Researcher: A lone histidine sits among acidic loops at this site on a phospholipase/carboxylesterase/thioesterase domain-containing protein from Alphaproteobacteria.

The target is: MTTDSPRTLLGPDFGPPSGDDPQWLVVFLHGFGSDGQDLISLGPIMGEALPHARFIAPNGPEACDMAPADFTGRQWFNLADRSSENMEAGVRRAAIDLDAYLDGELARLKLDDSRLILVGFSQGAMTALHVGLRRENACAGILSMSGALIAPETLPGEIKSRPPVCIIHGREDDVVPVVSADTAQQLLTRSGVSVDCHLLEELGHGIDDAALILAVSFLGRITAHSA

The starting 92-residue minibinder is: SRARRELVKEMQKYKEVLQLSDEDIKALGDSLEEKNPVKKARTRFSVKVKLQKYAKKLKKEGELAKLKIVATNMVRFFPDNSFAWYYLQEAN

Predicted complex (target, then binder):
């Protein structure tokens, strides 16, 4: 039953640093209660390594349900009910929006999936993994920071493409437990996906210097093949 | 600029609790007017990481009164960062 039309996603952008037409599209997917301004702030740093990349950071389609007054944070899907069923339904609803957005942006830039890079944090990483692996054509890569596979049992029957995946996760993460990274690595590897997994000893739920270095290294590796 | 002066004044009130140097606070204020996007991003990221590490330490130590002050200022300076809001909730 197809009951939903895509919601329009909007958000900040940066680059390409070169000023030329982009050769890469990097899409930042922010965490629950955040927005595109959070991750787009990493664009200038990553752009030093990817001078021909356009960075975009769409805001999640919904206002954050659990925010205090004056909070303007966004969400990809609601987390009031954290059951497996609700999170699966939520990410599937967000996938409709994100797929339409990705298709539109790629078409506008005259790029295809082989030039698309997804970079997600937390809920955004869960969304990036869900959407990217179900796209008909493999993207250039998926970077998951502090993420997880939602409804992991559905992936073997639904996977359509196998981009390289980099997982970065803090061992001290008290929001998304590090076992989520191990589970994702195991299932992705069994599904034929090339996975680099980095578990950082002193990192909690967040992005630190070490995580950023690893992120930039991955982006450099997946874009070097097209030079 | 007016926004820079107001931010610096607010952060100076809590310098010792935030574990930030005068140089950190000045750099963060200057970043609001920084025209080089890479320098701006690196400065802001560096300060964010320092505050994030300190908030984590305060949570582990059960220092909730200090954590509330740190998280409140993290929200003020980095309002789009969900991590700042997470620690504010944990402090309350």
């Amino acid at each position: 039953m197809t009951t939903d039309s895509p919601r329009t996603l909007l958000g900040p952008d940066f680059g390409p640093p070169s000023g030329d037409d982009p050769q890469w599209l990097v899409v930042f997917l922010h965490g629950f209660g955040s927005d595109g301004q959070d991750l787009i702030s990493l664009g200038p740093i990553m752009g030093e390594a990817l001078p021909h990349a356009r960075f975009i950071a769409p805001n999640g389609p919904e206002a954050c349900d659990m925010a205090p007054a004056d909070f303007t944070g966004r969400q990809w899907f609601n987390l009031a009910d954290r059951s497996s069923e609700n999170m699966e339904a939520g990410v599937r609803r967000a996938a409709i929006d994100l797929d339409a957005y990705l298709d539109g942006e790629l078409a506008r830039l005259k790029l295809d999936d082989s030039r698309l890079i997804l970079v997600g944090f937390s809920q955004g990483a869960m969304t990036a993994l869900h959407v990217g692996l179900r796209r008909e054509n493999a993207c250039a890569g998926i970077l998951s920071m502090s993420g997880a596979l939602i409804a992991p049992e559905t992936l073997p029957g639904e996977i359509k493409s196998r981009p390289p995946v980099c997982i970065i996760h803090g061992r001290e993460d008290d929001v998304v437990p590090v076992v989520s990274a191990d589970t994702a690595q195991q299932l992705l590897t069994r599904s034929g996906v090339s996975v680099d997994c980095h578990l950082l000893e002193e990192l909690g739920h967040g992005i630190d210097d070490a995580a950023l270095i690893l992120a930039v290294s991955f982006l450099g590796r997946i874009t070097a093949h097209s030079a | 600029s007016r926004a820079r002066r107001e931010l610096v004044k607010e952060m100076q009130k809590y310098k010792e609790v935030l574990q930030l140097s005068d140089e950190d606070i000045k750099a963060l204020g200057d970043s609001l007017e920084e025209k080089n996007p890479v320098k701006k991003a690196r400065t802001r990221f560096s300060v964010k990481v320092k505050l994030q590490k300190y908030a984590k330490k305060l949570k582990k130590e059960g220092e909730l009164a200090k954590l509330k002050i740190v998280a409140t200022n993290m929200v003020r300076f980095f309002p789009d960062n969900s991590f700042a809001w997470y620690y504010l909730q944990e402090a309350n």

Modeller: Every structure and effect on binding here comes from computation, not experiment. Each variant is compared with the parent sequence, the best binder so far.

Researcher: What does R42→Y, in binder helix 3, do to the interaction?

Modeller: It is predicted to loosen it greatly. Arginine lies against target I45 and forms a salt bridge with target E48. With tyrosine, no reliable complex emerges, perhaps because a rigid, neutral ring cannot replace a flexible, charged chain.

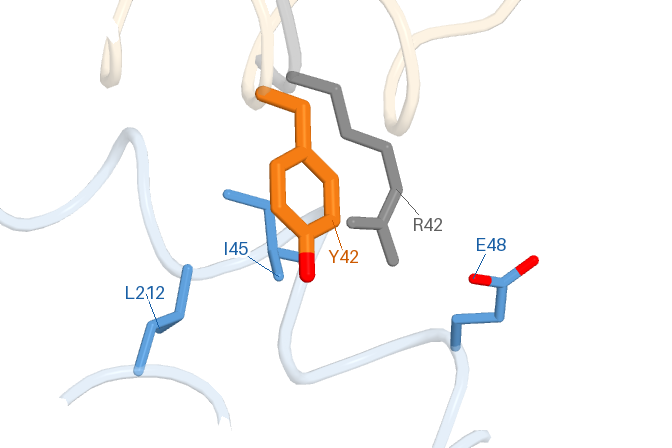
R42→Y beside target I45, E48 and L212, with the old side chain gray, the new orange and target residues blue. The close-ups each come from a single predicted structure, whose polar contacts are dashed; the description keeps to bonds found in a majority of the models.

Researcher: How would you classify the effect of Q52→A, further along that helix?

Modeller: Predicted binding is unchanged, so the parent sequence stays. Glutamine only grazes target I207 and seems dispensable. Alanine makes no lasting contact, while binder F83 picks up I207.

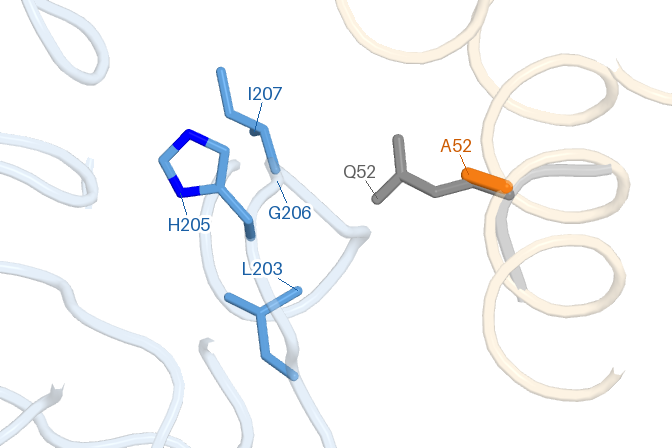
Q52→A near target H205, G206 and I207.

Researcher: Is binding enhanced by F45→V + N81→Y?

Modeller: No, it is predicted to be sharply diminished. Binder F45, on helix 3, nestles among target L42, I207, D208, D209 and L212, and binder loop residue N81 hydrogen-bonds to target D38. The variant cannot be placed with confidence, and neither swap can be blamed alone.

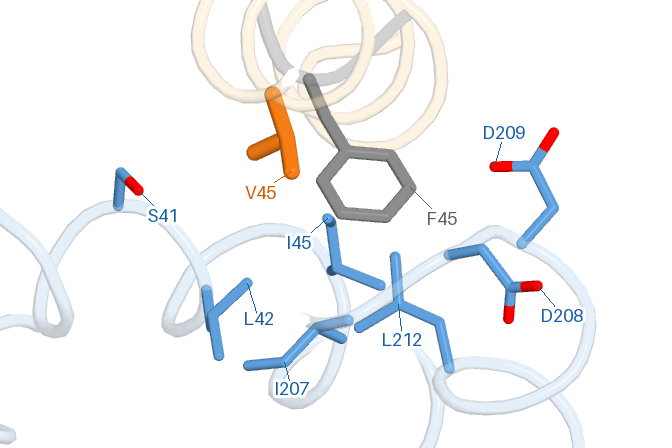
F45→V among target L42, I207 and L212.

Researcher: Would you expect F45→Y to destabilise the complex?

Modeller: Yes, severely: the prediction gives no dependable binding arrangement. Tyrosine adds only a hydroxyl, so the largely hydrophobic pocket around binder F45 may lack room for it, or a suitable hydrogen-bond partner.

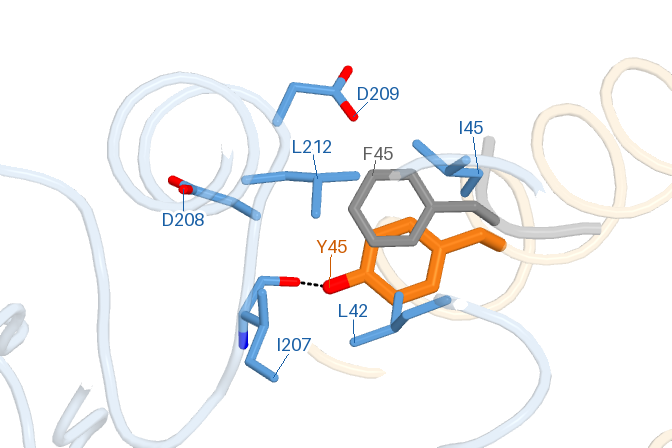
F45→Y among target L42, I207 and L212.

Researcher: Does V38→R + W85→F help or hurt?

Modeller: Neither, as modelled, so neither swap is kept. On helix 3, arginine retains valine's contacts with target P44 and E48 and forms a salt bridge to E48, while binder R42 switches to target D209. On helix 5, phenylalanine keeps tryptophan's contact with target F71 and adds neighbours including F32 and M66. Extra contacts bring no net gain here.

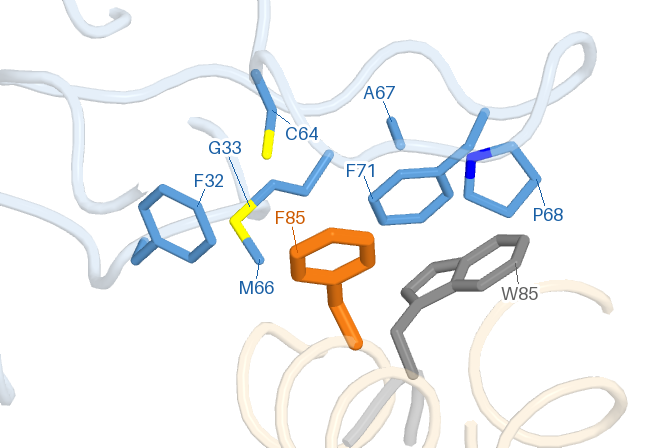
W85→F near target F32, M66 and F71.

Researcher: In which direction does D80→H, in the binder's loop, push binding?

Modeller: Upward, by prediction, and H80 enters the parent sequence. Aspartate sits close to target D35, another negative charge. Histidine hydrogen-bonds to D35 instead, preserving the packing against target D35, Q37 and D38 and the backbone hydrogen bond to target S34. Trading repulsion for attraction probably explains the gain.

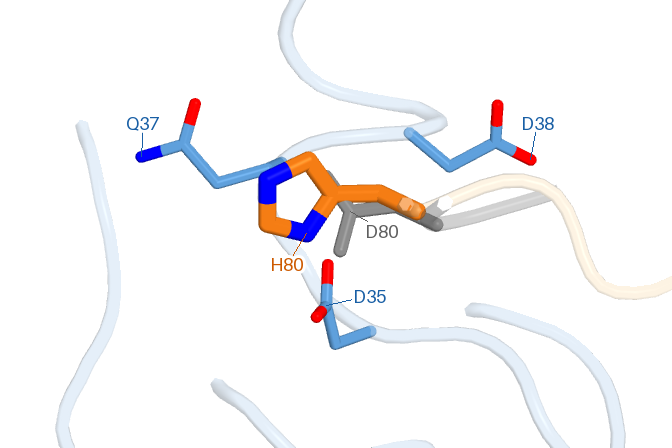
D80→H beside target D35, Q37 and D38.

Researcher: What happens to the interaction with A41→L + K48→E, both on helix 3?

Modeller: It loosens drastically in the prediction, leaving no credible pose. Binder A41 fits against target P44 and I45, and binder K48 pairs with target D38. Leucine may crowd the first spot and glutamate may repel the second, but their effects cannot be separated.

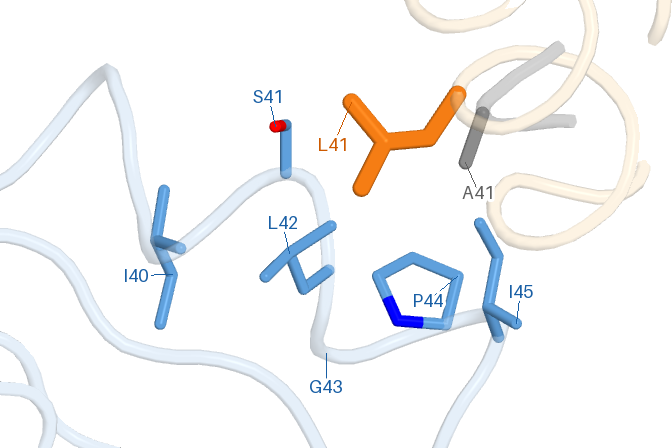
A41→L laid onto the parent sequence's pose, near target P44 and I45.

Researcher: Is binding increased, decreased or unchanged by F77→A + S82→G?

Modeller: Computed binding is increased, and both swaps carry forward. Binder position 77, on helix 4, has no stable target contact before or after. On helix 5, serine rests against target G33 and S34, whereas glycine makes a backbone hydrogen bond to S34 as binder H80 loses its own. Binder F83 also leaves target G206. Glycine may let the backbone approach more closely, though neither swap is isolated.

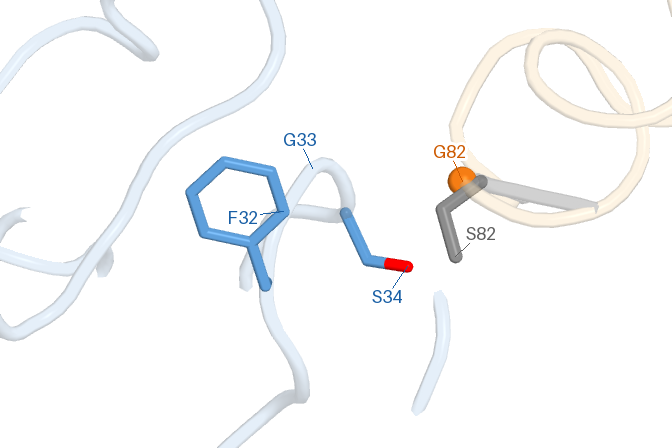
S82→G beside target F32, G33 and S34.

Researcher: Does V49→S + K56→R, on helix 3, enhance binding?

Modeller: No, predicted binding is essentially unaltered, and the parent sequence stands. Serine gives up valine's packing against target D208 and merely brushes target I207. Arginine keeps lysine's contact with target G204, adding salt bridges to target E172 and D174 and a hydrogen bond to E172's backbone. The swaps may offset each other, or both matter little.

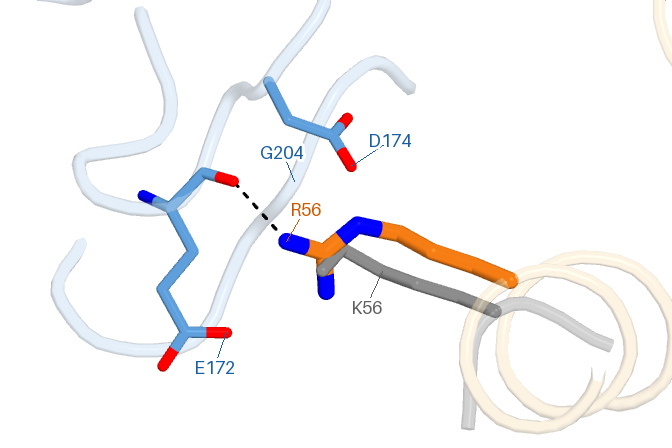
K56→R near target E172, D174 and G204.

Researcher: Should Q89→L, on helix 5, destabilise the complex?

Modeller: No, its predicted stability stays the same, and the swap is not adopted. Glutamine skims target M66 and P68, while leucine settles against M66. That hydrophobic pairing may be too peripheral to matter.

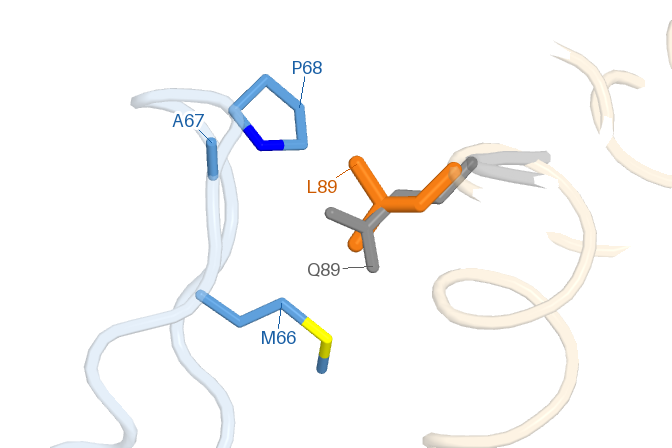
Q89→L near target M66, A67 and P68.

Researcher: Does K56→R alone help or hurt?

Modeller: Neither, according to the prediction, so lysine remains. Both residues touch target G204, and arginine adds a salt bridge to target E172. Such bridges often yield little when water competes for the charges.

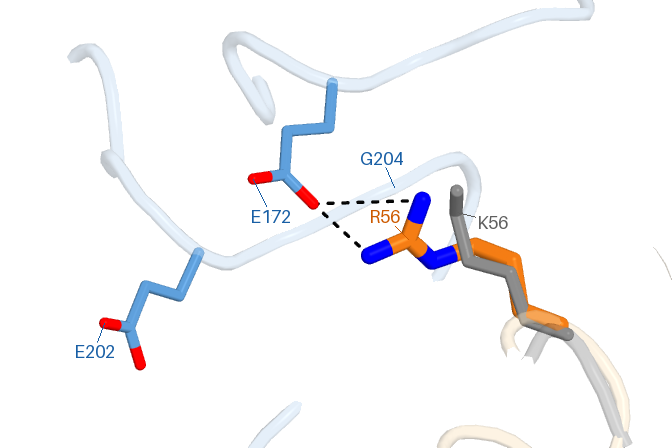
K56→R near target E172, E202 and G204.

Researcher: Which way does A41→R move binding?

Modeller: Steeply downward, as computed. Alanine tucks against target P44 and I45, and with arginine the binder finds no convincing placement. Together with the leucine-containing variant, this suggests that the helices meet too closely for a bulky side chain.

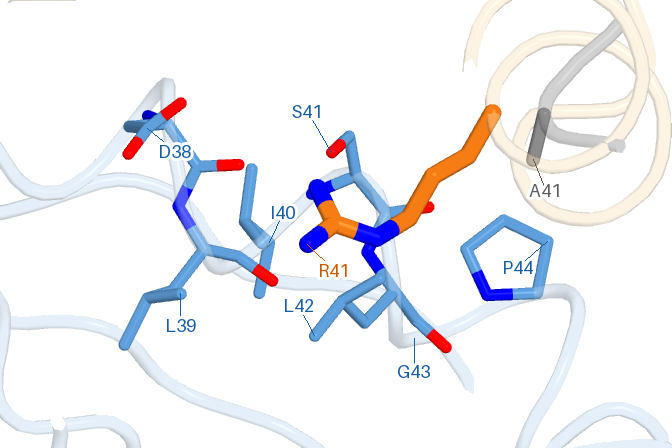
A41→R laid onto the parent sequence's pose, near target S41, L42 and P44.

Researcher: What does P37→E, early in helix 3, do to the interaction?

Modeller: Nothing notable; the modelled interaction holds, and proline stays. Glutamate touches target F14 and P44 just as proline does, and binder F83 regains target G206. The proline ring appears unnecessary for these contacts.

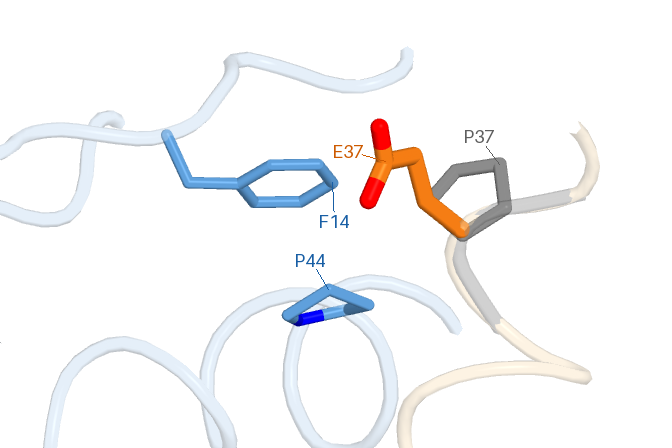
P37→E beside target F14 and P44.

Researcher: How would you classify binding with F45→D + Q89→A?

Modeller: Greatly decreased in the prediction, with no trustworthy pose. Aspartate puts a negative charge where the ring meets target L42, I207 and L212, beside the acidic D208 and D209. That seems likelier to matter than losing glutamine's faint touch on target M66 and P68, although the swaps come together.

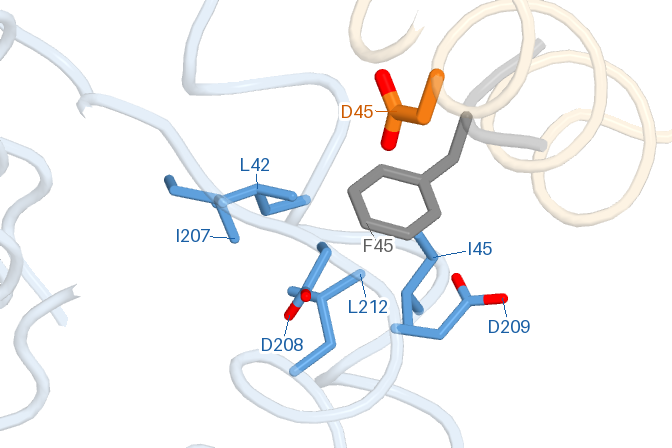
F45→D among target L42, D208, D209 and L212.

Researcher: Is binding enhanced by V38→A?

Modeller: No, it is predicted to be about the same, so valine is retained. Alanine still reaches target P44 and E48, and binder K56 gains a hydrogen bond to the backbone of target E172. Side-chain size seems unimportant here.

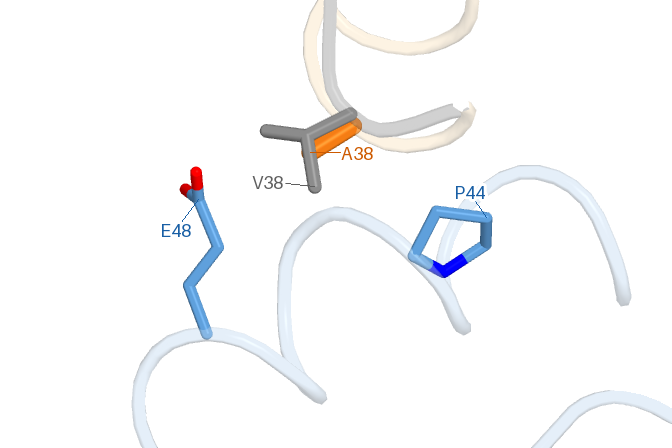
V38→A beside target P44 and E48.

Researcher: Would you expect F45→V alone to destabilise the complex?

Modeller: Yes, the modelled complex is destabilised. Of the ring's partners, valine keeps only target L212, probably being too short to fill the pocket. Binder P37 loses target F14 and binder A41 loses target P44. New hydrogen bonds from binder Q52 and K56 to the target backbone do not compensate.

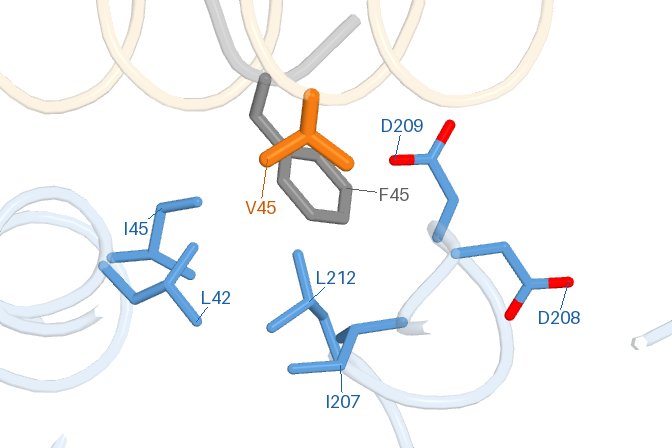
F45→V among target L42, I207 and L212.

Researcher: Does F83→M, on helix 5, help or hurt?

Modeller: It helps predicted binding and joins the parent sequence. Methionine lies against target F121 and the site's histidine, H205, as phenylalanine does. Elsewhere, binder K56 gains a salt bridge to target E172 and a hydrogen bond to target E202's backbone, and binder K59 pairs with target D174. A flexible side chain may let the binder settle better, but the local contacts alone do not explain it.

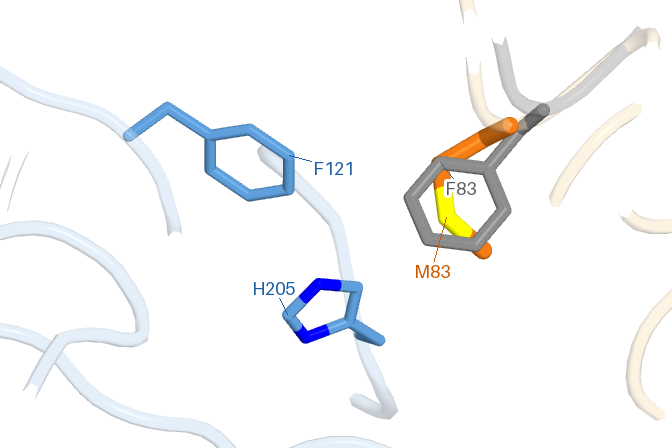
F83→M beside target F121 and H205.

Researcher: Which design ranks highest overall?

Modeller: The one carrying F77→A + D80→H + S82→G + F83→M, with a confident modelled interface and far better predicted binding than the start.

Its sequence is: SRARRELVKEMQKYKEVLQLSDEDIKALGDSLEEKNPVKKARTRFSVKVKLQKYAKKLKKEGELAKLKIVATNMVRAFPHNGMAWYYLQEAN

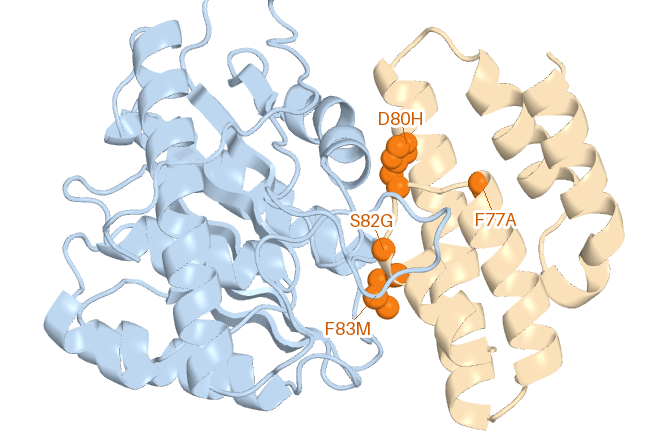
The whole final complex, with the target pale blue, the binder pale orange and side chains differing from the start as orange spheres.

Researcher: What does this target want from a binder?

Modeller: On binder helix 3, the predictions favor phenylalanine at 45 to fill the pocket, a small residue at 41 and arginine at 42. Lysines at 48, 56 and 59 complement the target's acids. In the binder's loop and helix 5, they favor histidine over aspartate at 80, flexible methionine at 83, and glycine at 82 together with alanine at 77. Binder positions 37, 38, 49, 52, 85 and 89 accept some change without benefit. The predictions argue against shrinking F45 or making it polar, adding bulk at 41, putting tyrosine at 42, and facing the target's acidic residues with more negative charge.